# Side-chain swaps in a minibinder against Schistosoma TEN1

The target is TEN1 from Schistosoma, a subunit of the telomere-associated CST complex.

Target sequence: MPRNAEVHICHGKYLVAGICKNRKFRLVGLQEQLSKEGHTPYLHDTSDLYEVTEIKVNEEVVHQCKVTDFQFGGDGELDPLCKIIVDKVNTAY

Starting minibinder, 92 residues: SSKRELERMMDFTLNLSNIVLMRASRLRRRFKRRGRKKDAERIARITLFINRKNRRMDEILESGKEDMKELRRLVREILNALMELIEIIRAN

Here is the predicted structure of the unmutated complex.
Amino acid sequence: MPRNAEVHICHGKYLVAGICKNRKFRLVGLQEQLSKEGHTPYLHDTSDLYEVTEIKVNEEVVHQCKVTDFQFGGDGELDPLCKIIVDKVNTAY
Amino acid sequence: SSKRELERMMDFTLNLSNIVLMRASRLRRRFKRRGRKKDAERIARITLFINRKNRRMDEILESGKEDMKELRRLVREILNALMELIEIIRAN
């Protein structure tokens, strides 16, 4: 399985308790970790998704979660969810 | 209002976290490369502390129970930890 996967990160709006905030900075760590593994991440702001984040490889969703399941910023090295997703991407095909 | 002020402080805290945690992660990597393990571990512990508090804040907001006192305490704890990271960044 090639390590040069094109990884599509599709995220929707997030609204909690009347506070509507774009939390895509929580996806920076995932992008860093995917790039470190040799993949090419693409970030998509999708109005069709509500509080859902989908990670796709070859048009197949390999992981689905909330944007708030990710830790705050940084490079993602300390985020166990980033490790799980990288594993799934590496084994996608 | 007090609620509006808390919302502004939470937004500020999130934006500051984004900037500071990326800078801290770069410094943490530099410390690791230079064999400064204790300094890298200190940054990691503060980062994990911030993430635990942010996780708790997210849980409160998702629950629909607006515990303003707890949210305000969490914001303060996160800001204090961010200031510690800033001091480490400035000193190095």

The site centers on a target loop running from Thr68 to Leu78, with hydrophobic Phe72 and Leu78 and acidic Asp75 and Glu77. Nearby target residues include Tyr14 and, on a helix, Phe25 and Arg26. The binder meets this surface with two helices. All structures and binding outcomes here are computed, not measured. Each variant is compared with its parent, the best design so far.

## Leucine 14 to serine, asparagine 18 to glycine

Predicted affinity following these two helix 1 swaps turns out higher. Leu14 rests against target Phe72, whereas Ser14 hydrogen-bonds to target Asn22. Gly18 gives up most of the asparagine's contact with target Phe25, and binder Met22 now reaches target Val28. Smaller side chains may let the helix settle better, though neither swap is tested alone. This variant becomes the parent.

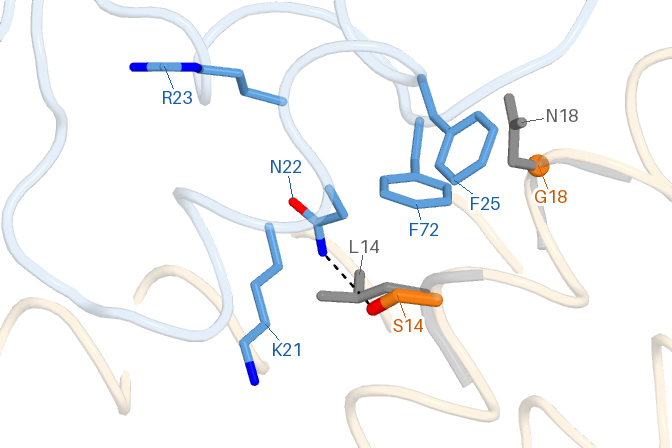
Leucine 14 to serine and asparagine 18 to glycine near target Asn22, Phe25 and Phe72, with old side chains gray, new ones orange and target residues blue. Throughout, dashed lines are the polar contacts of just the one model drawn; the text counts only contacts that most of the models share.

## Arginine 28 to tyrosine, glutamate 62 to valine

This pair versus the parent: predicted far worse. In the parent, Arg28 on helix 1 forms a salt bridge with target Glu77 and lies against target Leu78. Glu62 on helix 2 hydrogen-bonds to target Tyr14 and Thr68 and pairs with target Lys66. The variant cannot be placed reliably on the target, plausibly because it loses charge pairs at both ends of the interface.

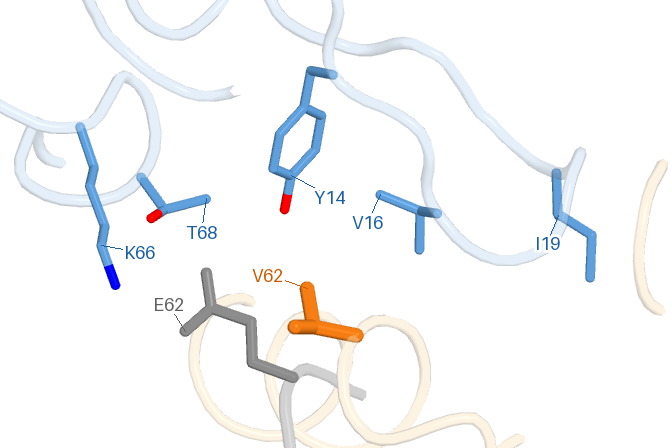
Glutamate 62 to valine, with target Tyr14, Lys66 and Thr68.

## Lysine 32 to phenylalanine, leucine 48 to phenylalanine

Two new phenylalanines are under evaluation, and the result is a looser predicted binder than the parent. Phe32 on helix 1 loses the lysine's salt bridge to target Glu77 and finds no lasting partner. Phe48 on helix 2 leans on target Leu78, which the leucine only grazes. The added packing apparently fails to repay the lost charge pair and the loss of contacts with target Asn22 by Ser14 and target Val28 by Met22.

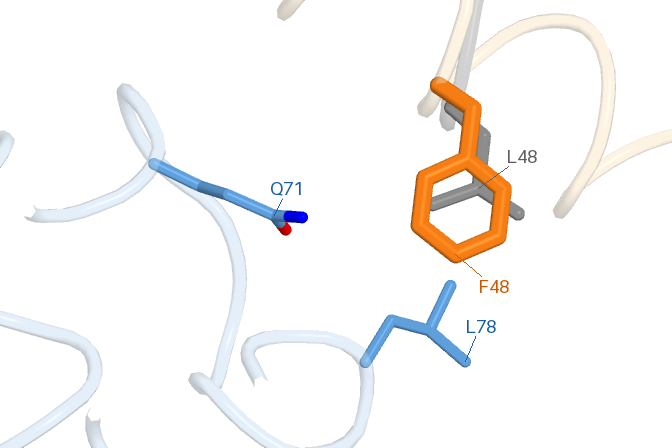
Leucine 48 to phenylalanine, beside target Gln71 and Leu78.

## Asparagine 51 to lysine

Computed affinity following this single swap turns out far lower. Asn51 on helix 2 hydrogen-bonds to target Gln71 and the backbone of target Phe72. With lysine, no dependable binding arrangement emerges. A long, positively charged side chain probably fits poorly so close to the loop backbone.

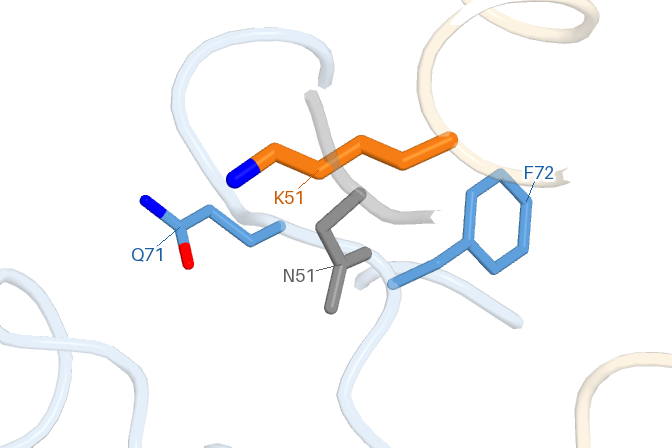
Asparagine 51 to lysine, beside target Gln71 and Phe72.

## Arginine 55 to tyrosine

Tyr55 versus the parent: predicted worse. Arg55 on helix 2 only brushes target Thr68 and Asp69, and tyrosine keeps a faint touch on Thr68. These marginal contacts do not explain the decline.

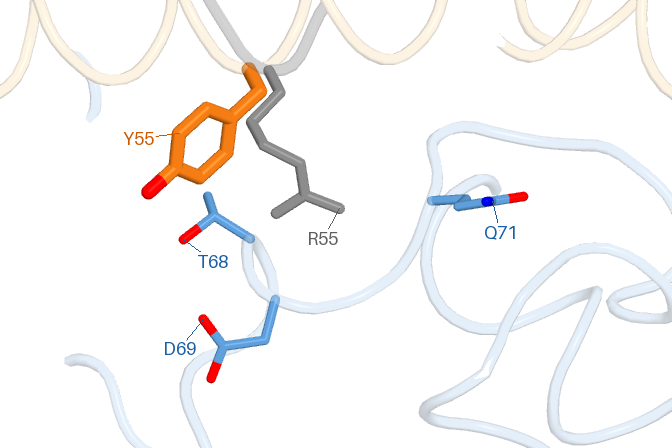
Arginine 55 to tyrosine, with target Thr68, Asp69 and Gln71.

## Glycine 18 to threonine, leucine 21 to serine, aspartate 58 to asparagine

These three swaps are evaluated together, and the variant is expected to bind far more loosely than the parent. In the parent, Leu21 on helix 1 covers target Phe72 and Gly73, while Asp58 on helix 2 pairs with target Arg26. The variant has no trustworthy bound model. Lost hydrophobic cover, lost charge or new bulk at position 18 could each contribute.

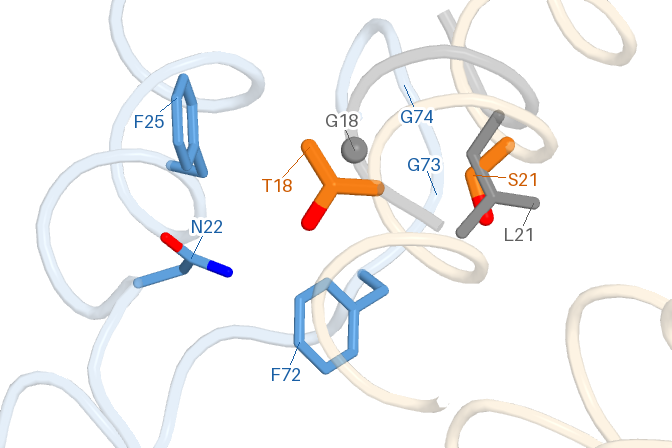
Leucine 21 to serine and glycine 18 to threonine, near target Phe25, Phe72 and Gly73.

## Leucine 21 to methionine, lysine 32 to proline

Modelled affinity following these swaps turns out lower. Met21 keeps the leucine's contacts with target Phe72 and Gly73, but Pro32 loses the salt bridge to target Glu77. Proline also tends to disrupt helices, making it the likelier cause, even though binder Arg28 picks up a bridge to target Asp75.

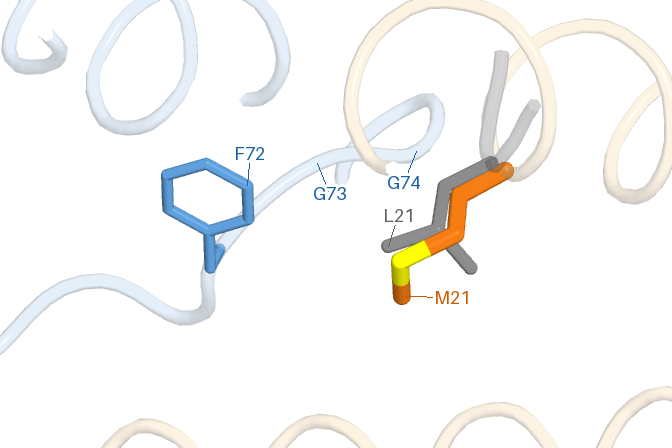
Leucine 21 to methionine, with target Phe72, Gly73 and Gly74.

## Arginine 28 to tyrosine, asparagine 51 to isoleucine

This pair versus the parent: predicted far worse. The binder's position on the target becomes uncertain. Tyrosine lacks the charge that pairs Arg28 with target Glu77, and the isoleucine side chain cannot reproduce the hydrogen bonds to target Gln71 and Phe72. Either loss could matter.

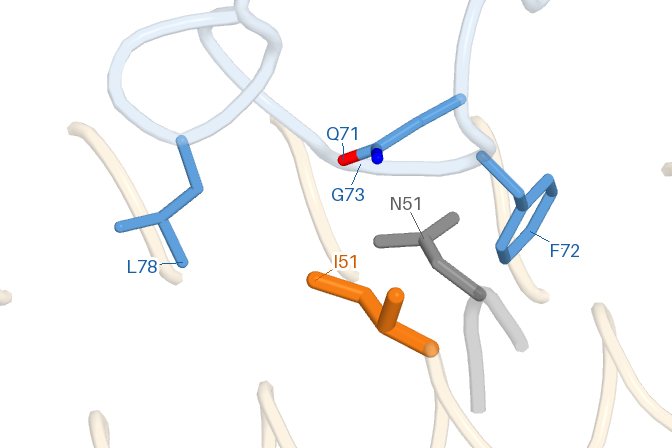
Asparagine 51 to isoleucine, with target Gln71, Phe72, Gly73 and Leu78.

## Aspartate 58 to serine

Here Ser58 is evaluated alone, and it gives a looser predicted binder. Serine stays against target Thr68 but loses the salt bridge to target Arg26, and binder Ser14 loses its hydrogen bond to target Asn22. The small side chain seems to offer nothing in exchange for the charge pair.

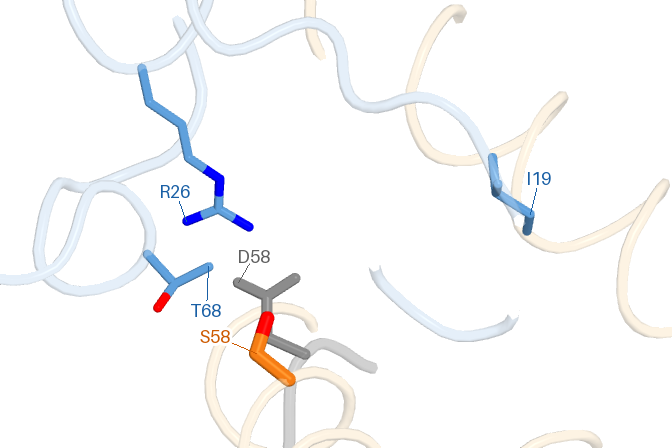
Aspartate 58 to serine, with target Ile19, Arg26 and Thr68.

## Arginine 28 to lysine

Predicted affinity following this swap turns out lower. Lys28 preserves the salt bridge to target Glu77 but no longer lies against target Leu78, which binder Leu48 now contacts. Charge alone appears insufficient: arginine's longer reach and flat guanidinium group may let it serve both target residues.

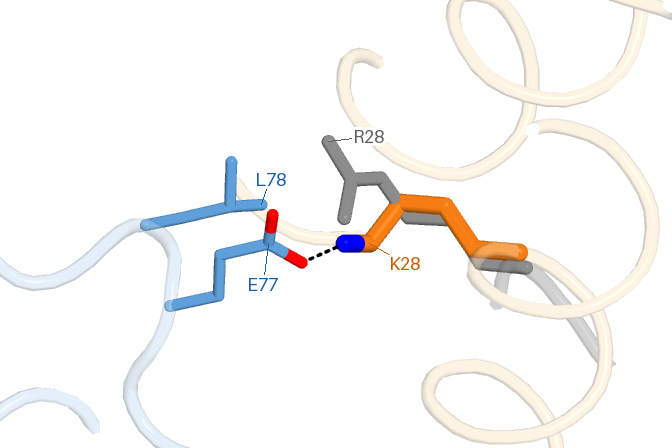
Arginine 28 to lysine, beside target Glu77 and Leu78.

## Arginine 28 to glutamate

Glu28 versus the parent: predicted far worse. No reliable complex emerges. The swap puts a negative charge where arginine pairs with target Glu77, so repulsion from this acidic stretch is a reasonable inference, consistent with the milder cost of lysine.

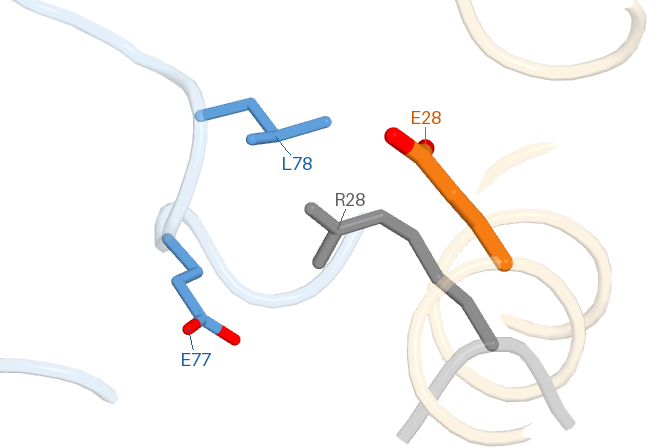
Arginine 28 to glutamate, beside target Glu77 and Leu78.

## Leucine 21 to histidine, glutamate 62 to histidine

Two histidines are under evaluation, and the modelled binding is looser than the parent's. His21 still meets target Phe72 and Gly73, although with a more polar side chain. His62 touches target Val16, giving up the glutamate's links to target Tyr14, Thr68 and Lys66. That lost polar network may explain the result, but His21 could share the cost.

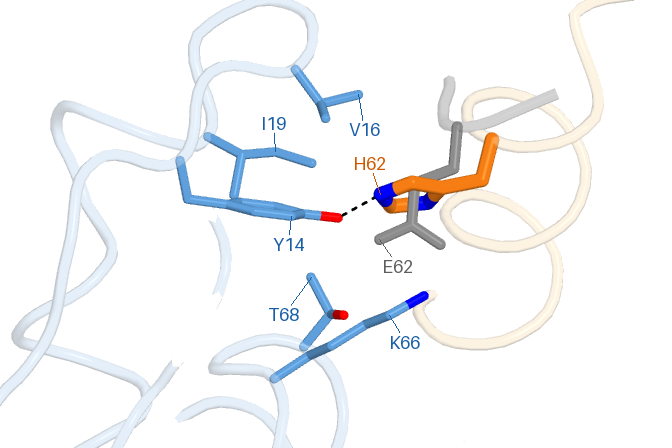
Glutamate 62 to histidine, with target Tyr14, Val16, Lys66 and Thr68.

## Arginine 55 to phenylalanine

Computed affinity following this swap turns out about unchanged. Phe55 lies along target Asp69, Phe70 and Gln71, where arginine makes only glancing contact with the loop. More contact brings no clear benefit, and why phenylalanine fares better than tyrosine is uncertain. The parent keeps Arg55.

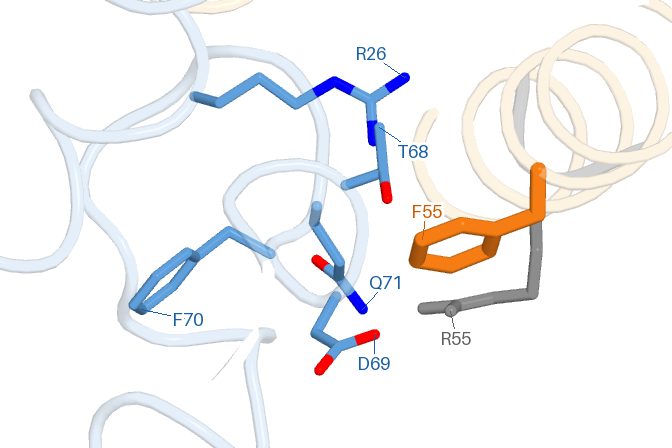
Arginine 55 to phenylalanine, with target Asp69, Phe70 and Gln71.

## Asparagine 54 to lysine

Lys54 versus the parent: predicted better. Both side chains sit against target Phe72 from helix 2, and lysine's longer hydrocarbon stem may cover the ring more effectively. Other changes are mixed: binder Asp58 shifts from target Thr68 to Ile19, binder Ser14 and Glu62 lose hydrogen bonds to target Asn22 and Thr68 respectively, and binder Arg55 approaches the like-charged target Arg26. The contacts therefore give no clear explanation. This variant becomes the parent.

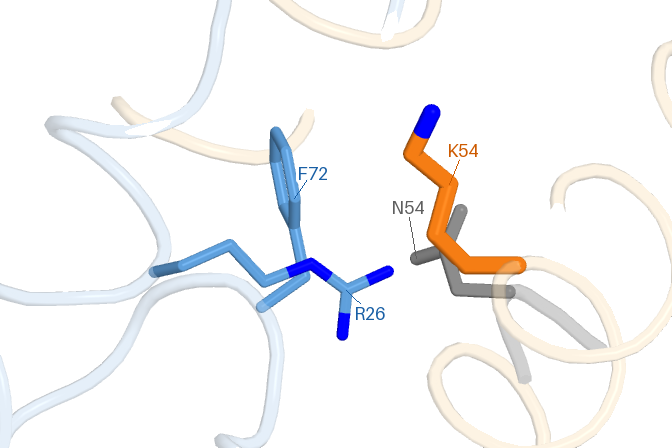
Asparagine 54 to lysine, with target Arg26 and Phe72.

## Serine 14 to methionine, glycine 18 to serine, lysine 54 to glutamine

These three swaps are evaluated together, and the result is a looser predicted binder. Met14 and Ser18 turn light touches into firmer contact with target Phe72, Ser18 also meets target Phe25, and Gln54 stays on Phe72. However, binder Asp11 loses its salt bridge to target Lys21, and binder Met22 leaves target Val28. Renewed bulk may shift helix 1, though removing Lys54 could itself account for the decline.

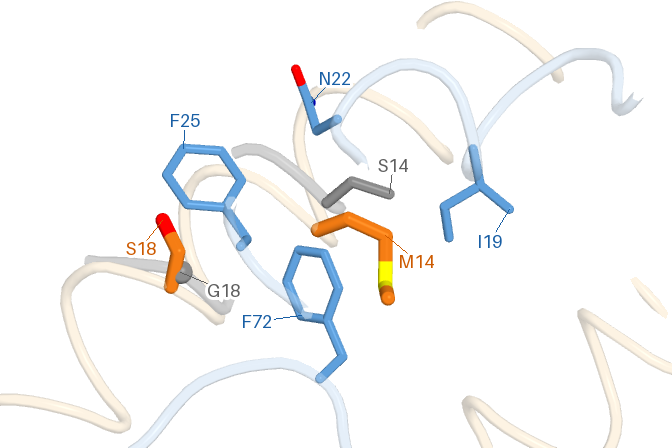
Serine 14 to methionine and glycine 18 to serine, near target Asn22, Phe25 and Phe72.

## Arginine 45 to glutamate, asparagine 51 to tyrosine, aspartate 58 to leucine

Predicted affinity following these helix 2 swaps turns out higher. Asn51 touches target Gln71 and hydrogen-bonds to the Phe72 backbone; Tyr51 spans target Gln71, Phe72 and Leu78 and bonds to the Gly73 backbone instead. Leu58 gives up target Ile19 and the Arg26 salt bridge to rest on target Thr68. Position 45 has no lasting target contact either way, while binder Arg55 gains a hydrogen bond to the target Phe70 backbone.

Tyrosine's combination of broad packing and hydrogen bonding is a plausible source of the gain, but no variant isolates it. All three swaps are kept.

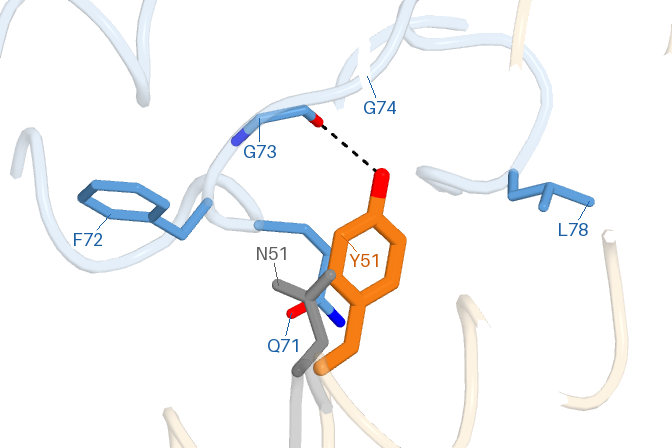
Asparagine 51 to tyrosine, with target Gln71, Phe72, Gly73 and Leu78.

## The resulting design

This last variant is the best overall, with a confidently modelled interface and far better predicted binding than the start. It carries Ser14, Gly18, Glu45, Tyr51, Lys54 and Leu58.

Final sequence: SSKRELERMMDFTSNLSGIVLMRASRLRRRFKRRGRKKDAERIAEITLFIYRKKRRMLEILESGKEDMKELRRLVREILNALMELIEIIRAN

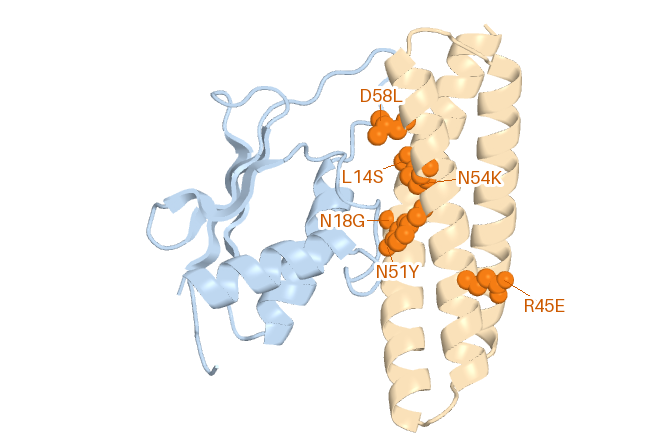
The final complex, with the target pale blue, the binder pale orange and side chains that differ from the start as orange spheres.

## What this target wants from a binder

The predictions favor a binder that surrounds target Phe72 and Gly73, here with Ser14, Ser17, Leu21, Tyr51 and Lys54. Small residues at binder positions 14 and 18 are favored as a pair, and lysine is preferred to asparagine at 54. Position 51 appears to suit a neutral side chain that hydrogen-bonds to the loop backbone, with tyrosine in the best combination.

They also favor positive charge facing target Asp75 and Glu77, supplied by binder Arg28, Arg29 and Lys32. Arginine, which also covers target Leu78, is the best residue tried at 28. At the other end, the better designs keep Glu62 bonded to target Tyr14. Binder position 58 accepts a salt-bridging aspartate or, alongside Glu45 and Tyr51, a leucine against target Thr68.

The predictions disfavor glutamate or lysine at binder position 28, lysine at 51, tyrosine at 55 and serine at 58, as well as every tested combination that replaces Leu21, Lys32 or Glu62. Extra contact alone is not a reliable sign of better predicted binding.